A nanobody against an archaeal elongation factor 1-beta

The most distinctive residue of the site was a phenylalanine, set in a loop between two strands and flanked by other hydrophobic residues. It belonged to elongation factor 1-beta from a Thermoplasmata archaeon, possibly represented here by a single domain, and the binder was a nanobody (VHH). Nothing was measured at the bench: both the structures and the effect of each change were computed.

The target sequence was: MGEVVALIRVMPKDILDEAGMEKLKSRIEGRIKEPARLERMEVKDIAFGIKAINVTVVVPDAAGGADLVAESLSKIDEVESAEVVDVGRL

The starting nanobody was: QVQLQESGGGLVQAGGSLRLSCAASGSISSNSIMGWYRQAPGKEREFVAGIFGTRLTNYADSVKGRFTISRDNDTVYLQMNSLKPEDTAVYYCAAVPLDTPYSTEDDAYWGQGTQVTVSS

Here is the predicted structure of the unmutated complex.
């Protein structure tokens, strides 16, 4: 069974200070459960001082695996959107 | 191709209000960051405000509490209250599509600008 690496862009609902961003990262980490694995989180400054969290996960190569992680992250109260923006095989 | 058109600029006395609008022609992703820059004569273009979704907003310190950015789909608005002569500038709308993991402000679409003049 193969695995894929997925990049999920998470956009918060509000501008967060450093403490708020660390709390959101912790909530994201807590939502990623077997068989998914969190590889990386990186805060990205995109435009106009608005930041995203780029979340890199590894999931089994099964239909909808990365999308299920993104859907779970989108349900976090502080998250406006979570979308898979890149996928690659391992 | 996306083109942005600003409207709502004009001449107003200090303490007054204006509301700018920016409408996209063509299709722009709802998954975009939109915002406003301004440029006064002889100065560099200055960030004013940005928005993603309906609530994720950011403001330059010089306009916080006086300006409010809002968005309805592909139209972004800037409500400018308590205007000061130093707010005089050409205001430019911008939109950054988030279609790829590599999108940045350098990928922005820009409008042609609308003049705001605040007299004392």
């Amino acid at each position: 069974m193969g695995e894929v690496v997925a990049l999920i862009r998470v956009m918060p609902k509000d501008i967060l200070d450093e403490a708020g961003m660390e709390k959101l990262k912790s909530r994201i980490e807590g939502r990623i459960k077997e068989p998914a694995r969190l590889e990386r989180m990186e805060v990205k400054d995109i435009a106009f001082g608005i930041k995203a969290i780029n979340v890199t996960v590894v999931v089994p190569d099964a239909a909808g695996g990365a999308d299920l992680v993104a859907e779970s992250l989108s349900k976090i109260d502080e998250v406006e959107s979570a979308e898979v923006v890149d996928v690659g095989r391992l | 191709q996306v083109q942005l058109q600003e409207s709502g600029g004009g001449l107003v006395q200090a303490g007054g209000s204006l509301r700018l609008s920016c409408a996209a022609s063509g299709s722009i992703s709802s998954n975009s960051i939109m915002g406003w820059y301004r440029q006064a004569p002889g100065k560099e273009r200055e960030f004013v405000a940005g928005i993603f979704g309906t609530r994720l907003t950011n403001y330059a310190d010089s306009v916080k509490g006086r300006f409010t950015i809002s968005r309805d789909n592909d139209t972004v608005y800037l409500q400018m209250n308590s205007l000061k002569p130093e707010d005089t500038a050409v205001y430019y709308c911008a939109a950054v599509p988030l279609d790829t993991p590599y999108s940045t402000e350098d990928d922005a679409y820009w409008g042609q600008g609308t003049q705001v003049t605040v007299s004392s």

Residues are numbered sequentially along each chain, not by an antibody scheme. In the starting model, the target's phenylalanine, F48, lay among the binder's I33 in CDR1, Y37 and F47 in the framework, and A94, V96 and E105 in CDR3. CDR2 covered the target's M11 to I15 and reached E80, while CDR3 ran across the strands bearing R9, I46 and V85. Each design made swaps in the binder and was compared with the parent sequence, meaning the best one up to that point.

The first design, G50K with L98N, was predicted to weaken binding severely. No reliable complex emerged. In the parent, CDR3's L98 had rested on the target's R9, M11 and I46, while CDR2's G50 had grazed F48 and I50. A charged lysine may have lacked room, or asparagine may have been too polar for the greasy patch.

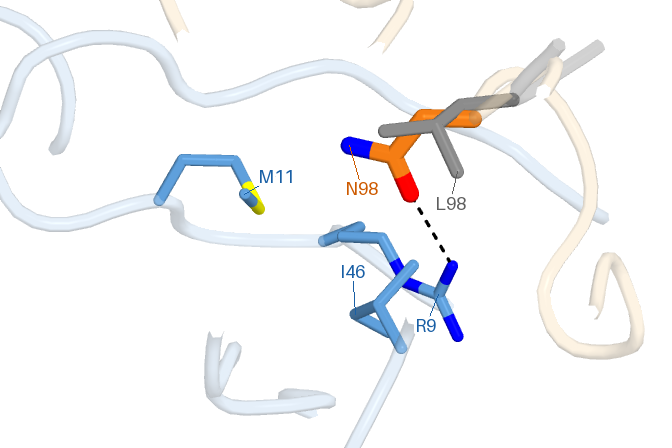
L98N beside the target's R9, M11 and I46, with the old side chain gray, the new one orange and target residues blue. Here and below, any dashes link polar atoms that lie close in one sampled model; the discussion ignores those that don't recur across predictions.

N58L and L98I together were predicted to diminish binding. Isoleucine kept the contacts of L98, but leucine at CDR2 position 58 could not make the asparagine's hydrogen bond to the target's F48 backbone, and it lay against G49 instead of I15. The backbone hydrogen bonds from the binder's T100 to R9 and E105 to I46 also disappeared, so lost polar anchoring was a plausible cause.

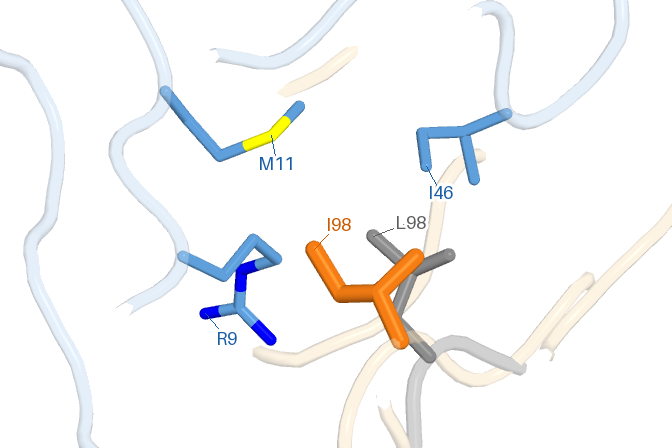
L98I with the target's R9, M11 and I46.

A large drop in binding was predicted for F52M with N58S. In CDR2, methionine kept the phenylalanine's contact with the target's M11 but not with E80, and serine still touched I15 but made no bond to the F48 backbone. The binder's R55 moved its salt bridge from D14 to E80, and L56 lost its backbone hydrogen bond to K13, suggesting that the loop had shifted.

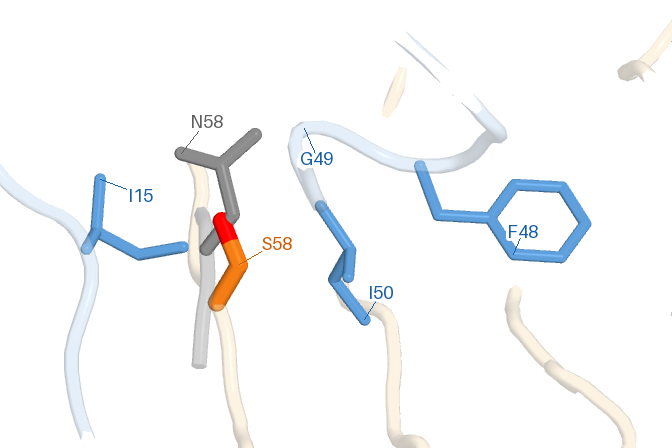
N58S near the target's I15, F48, G49 and I50.

The design carrying F52H and P101V was predicted to weaken binding. Histidine stayed on the target's M11 and hydrogen-bonded to E80, and valine in CDR3 added L7 to the proline's contact with V85. However, the binder's R55 left D14 and sat near the like-charged K13, and L56 lost its backbone bond to K13. These losses apparently outweighed the gains.

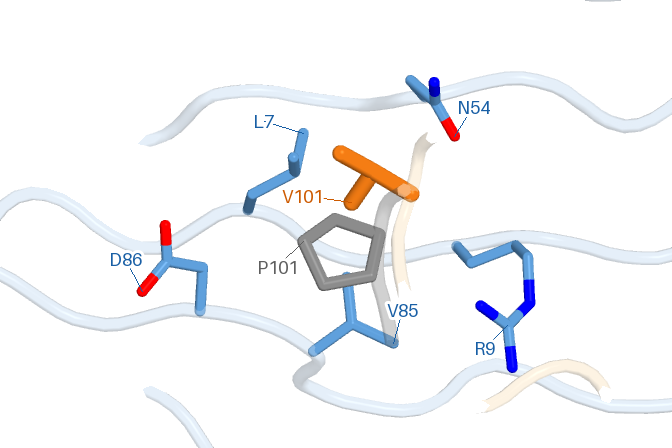
P101V among the target's L7, R9, N54, V85 and D86.

P101A with Y102L was predicted to leave binding about unchanged. Alanine traded the target's V85 for L7 and made a backbone hydrogen bond to R9, while position 102 stayed marginal with either side chain. This part of CDR3 seemed to have some latitude, but the parent sequence was retained.

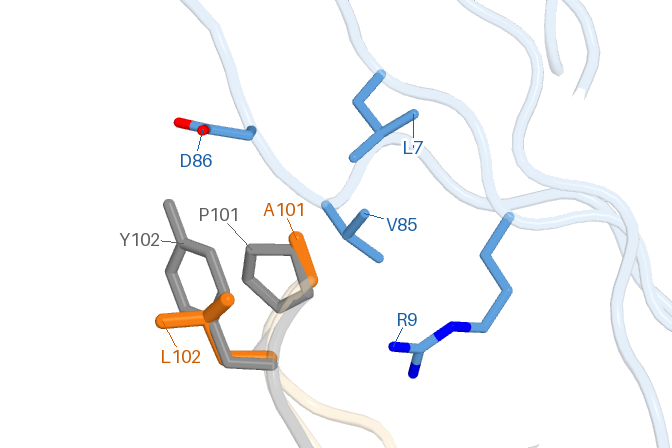
P101A and Y102L with the target's L7, R9, V85 and D86.

For A94V and T100V, little change in binding was predicted. Valine 94 met the target's F48 as alanine had, and valine 100 kept the hydrogen bond to R9, which used the binder's backbone and needed no threonine hydroxyl. The binder's Y102 gained a contact with L7 while others lapsed, and neither swap was kept.

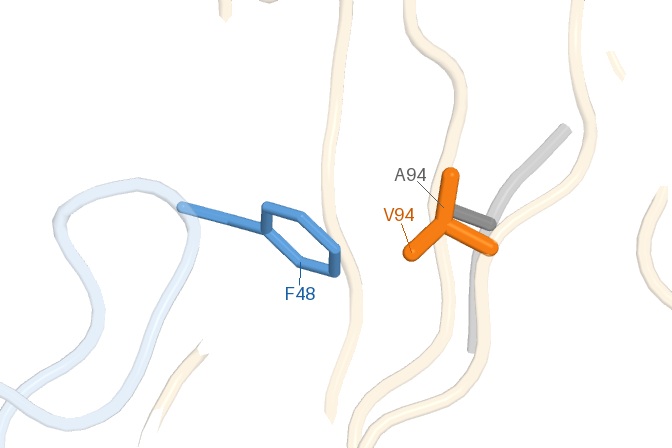
A94V against the target's F48.

Combining G35H with P101L was predicted to diminish binding sharply. The model found no dependable arrangement of the two proteins. CDR1's G35 had lain at the edge of the target's F48, so a histidine ring may have crowded the space that residue needed, although leucine replacing the proline on V85 could also have contributed.

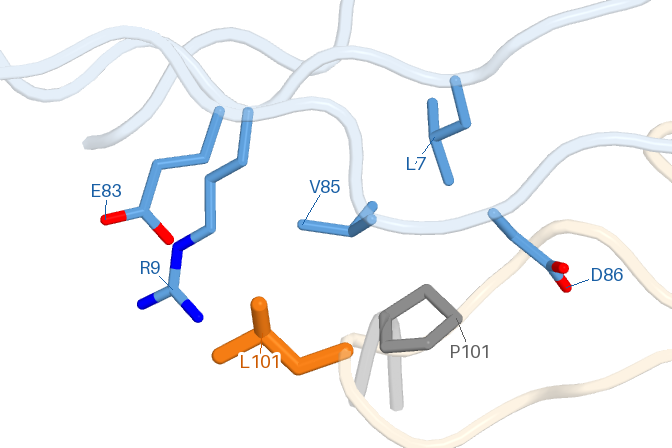
P101L with the target's L7, R9, E83, V85 and D86.

L56W and T100E were predicted to weaken binding greatly. The binding mode became uncertain, leaving no new contacts to read. CDR2's L56 had nestled among the target's P12, K13, D14, I15 and I50, where tryptophan was perhaps too large. Glutamate 100 could have suited R9, but it also brought negative charge toward the target's E83 and D86.

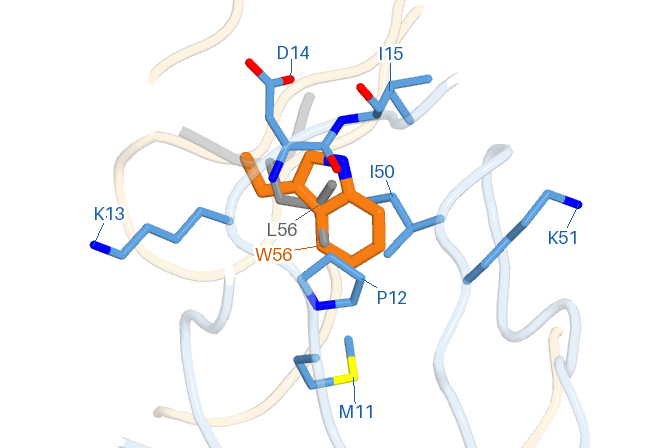
L56W with the target's M11 to I15, I50 and K51.

Binding was predicted to weaken with I51W and F52S. Position 51 only skimmed the target's I50 before and after, whereas serine 52 gave up the ring's contacts with M11 and E80. The binder's T54 moved against E80, but the R55–D14 salt bridge and the L56–K13 backbone bond were lost, as in the earlier designs that replaced F52.

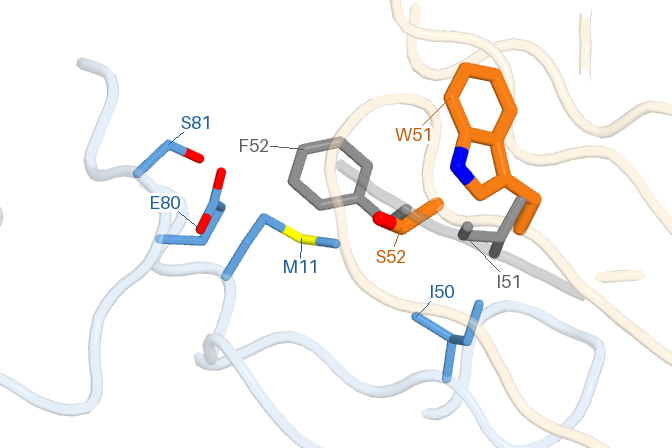
F52S and I51W near the target's M11, I50, E80 and S81.

The pair F52L and Y102N was predicted to diminish binding. Leucine reached the target's M11 but not E80, and the binder's R55 and L56 again lost their polar links to D14 and K13. Position 102 remained peripheral, so the likelier reading was that hydrophobicity alone could not substitute for the shape of phenylalanine.

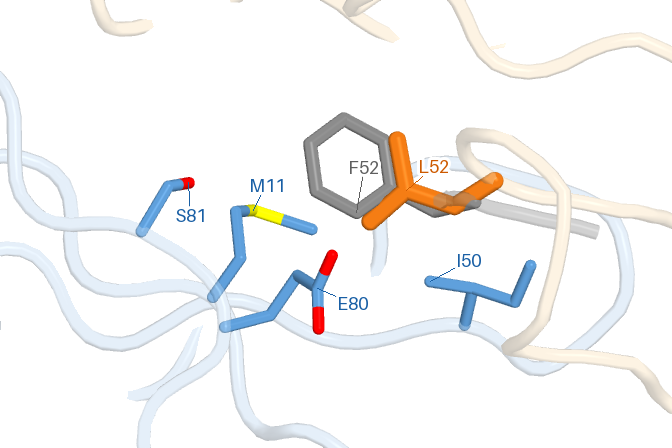
F52L with the target's M11, I50, E80 and S81.

Weaker binding was predicted for L56I with V96T. Isoleucine, which branches closer to the backbone, touched the target's K13 and E80 but lost P12, D14, I15, I50 and the backbone bond, and the binder's R55 switched from D14 to E80. In CDR3, the more polar threonine kept A47 but lost F48. Either swap could have been responsible.

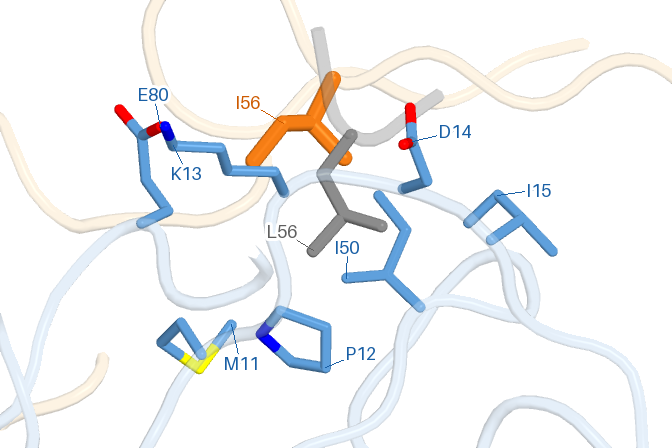
L56I with the target's M11 to I15, I50 and E80.

S103A with T104S was predicted to strengthen binding. The contacts did little to explain why: before and after, both CDR3 positions only brushed the target's I46, with 103 also near R9. The binder's I33 gained M11, while L56, N58 and L98 each shed some packing. Smaller side chains may have let the loop settle more easily. This design became the parent sequence.

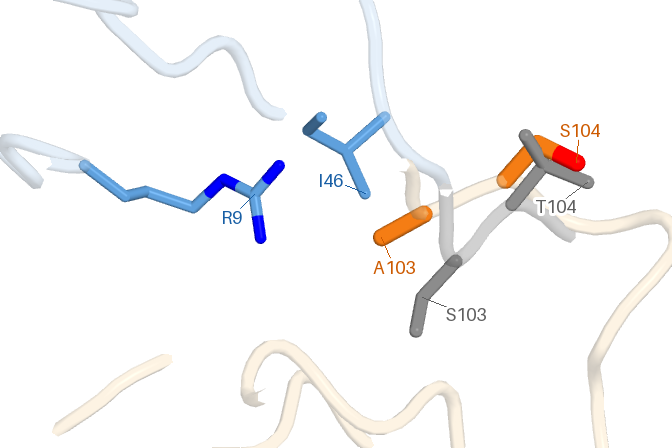
S103A and T104S beside the target's R9 and I46.

I51L and F52G were predicted to diminish binding substantially. Position 51 stayed at the margin, but glycine left no side chain to meet the target's M11 and E80, and the binder's I33 also came off M11. New hydrogen bonds from the binder's T54 to E80 did not appear to compensate for the uncovered hydrophobic surface.

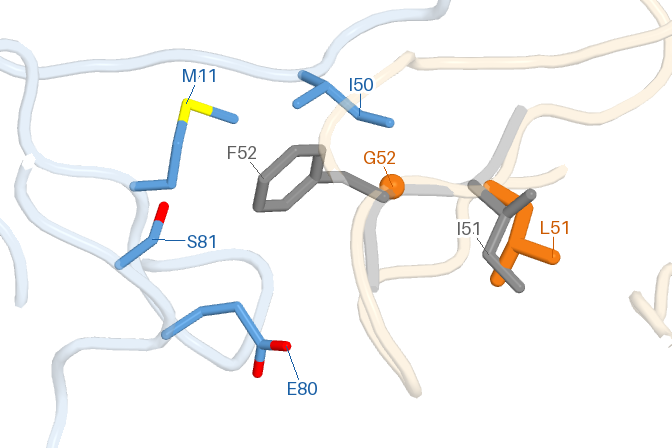
F52G and I51L near the target's M11, I50, E80 and S81.

With S104P and E105P, binding was predicted to weaken markedly. Neither proline held a lasting contact with the target. E105 had lain against the target's A47 and paired backbone to backbone with I46; proline lacks an amide hydrogen and restricts the chain, which probably prevented that pairing. The binder's P101 also lost its hold on R9 and D86.

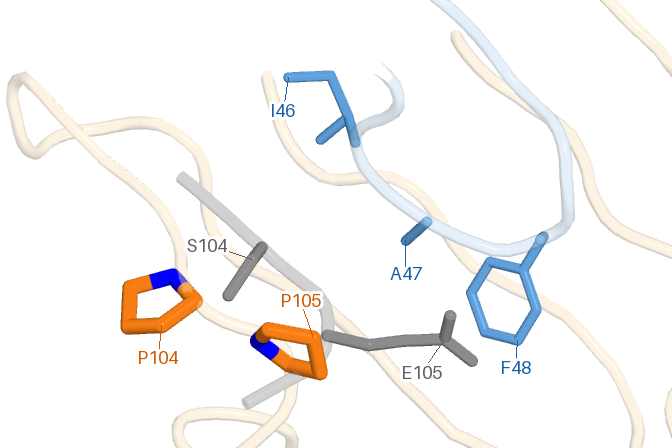
E105P and S104P with the target's I46, A47 and F48.

The design with G35D and R55K was predicted to diminish binding heavily. Lysine only grazed the target's K13 and did not reproduce the arginine's salt bridge to D14. Aspartate put a charge where glycine had bordered the hydrophobic F48, and the binder's I33 lost both F48 and M11. Each swap offered a credible cause.

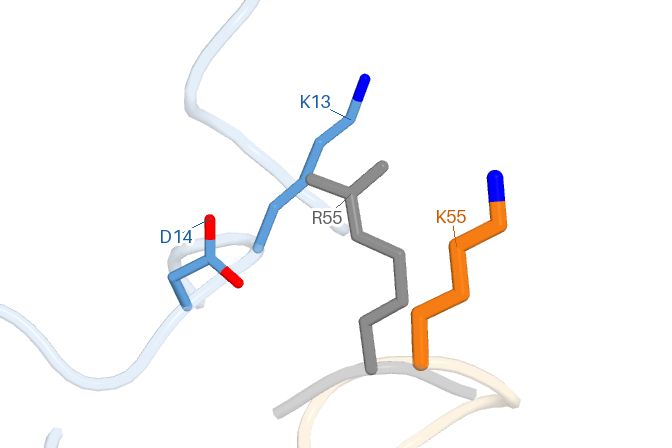
R55K with the target's K13 and D14.

D99L together with E105I was predicted to boost binding. Aspartate 99 had made only glancing contact with the target's R9 and V85, whereas leucine lay against E83. Isoleucine 105 preserved the backbone bond to I46 and the contact with A47, and the binder's A103 settled onto I46, although A94 left F48. Removing two acidic side chains may have eased repulsion near the target's E83 and better suited the nonpolar I46 and A47. Both swaps were kept.

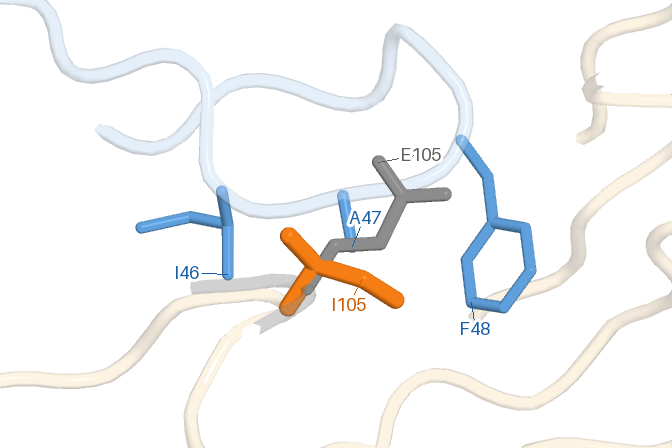
E105I beside the target's I46, A47 and F48.

That design was the best overall, carrying D99L, S103A, T104S and E105I, all in CDR3. Its interface was modelled with confidence, and it was predicted to bind far more strongly than the starting nanobody.

Its sequence was: QVQLQESGGGLVQAGGSLRLSCAASGSISSNSIMGWYRQAPGKEREFVAGIFGTRLTNYADSVKGRFTISRDNDTVYLQMNSLKPEDTAVYYCAAVPLLTPYASIDDAYWGQGTQVTVSS

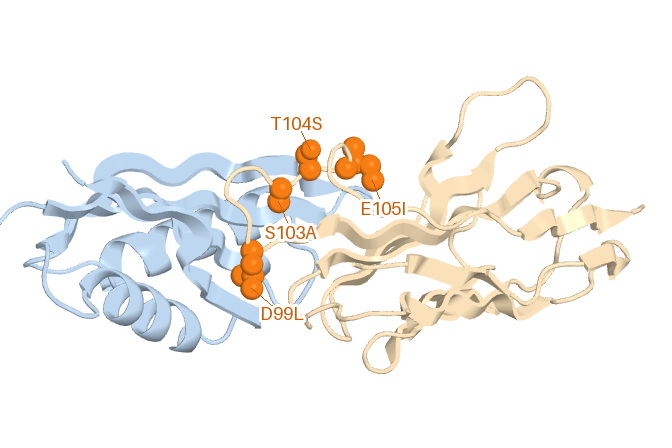
The whole final complex, with the target pale blue, the binder pale orange and the side chains that differ from the start as orange spheres.

Taken together, the predictions favored a hydrophobic cradle for the target's F48, formed by the binder's I33, Y37 and F47, with glycine left at 35 and 50. In CDR2 they favored phenylalanine at 52 over the target's M11 and E80, arginine at 55 for D14, leucine at 56 against the P12 to I15 loop, and asparagine at 58 for the F48 backbone. In CDR3 they favored nonpolar side chains at 96, 98, 99 and 105, small ones at 103 and 104, and a backbone able to hydrogen-bond to the target's R9 and I46.

The predictions disfavored bulk or charge at the binder's two glycines, every tested replacement of F52, reshaping of position 56, and prolines at 104 and 105. Because the swaps always came in pairs, these preferences remained inferences about single positions, firmest for F52, where several different pairings pointed the same way.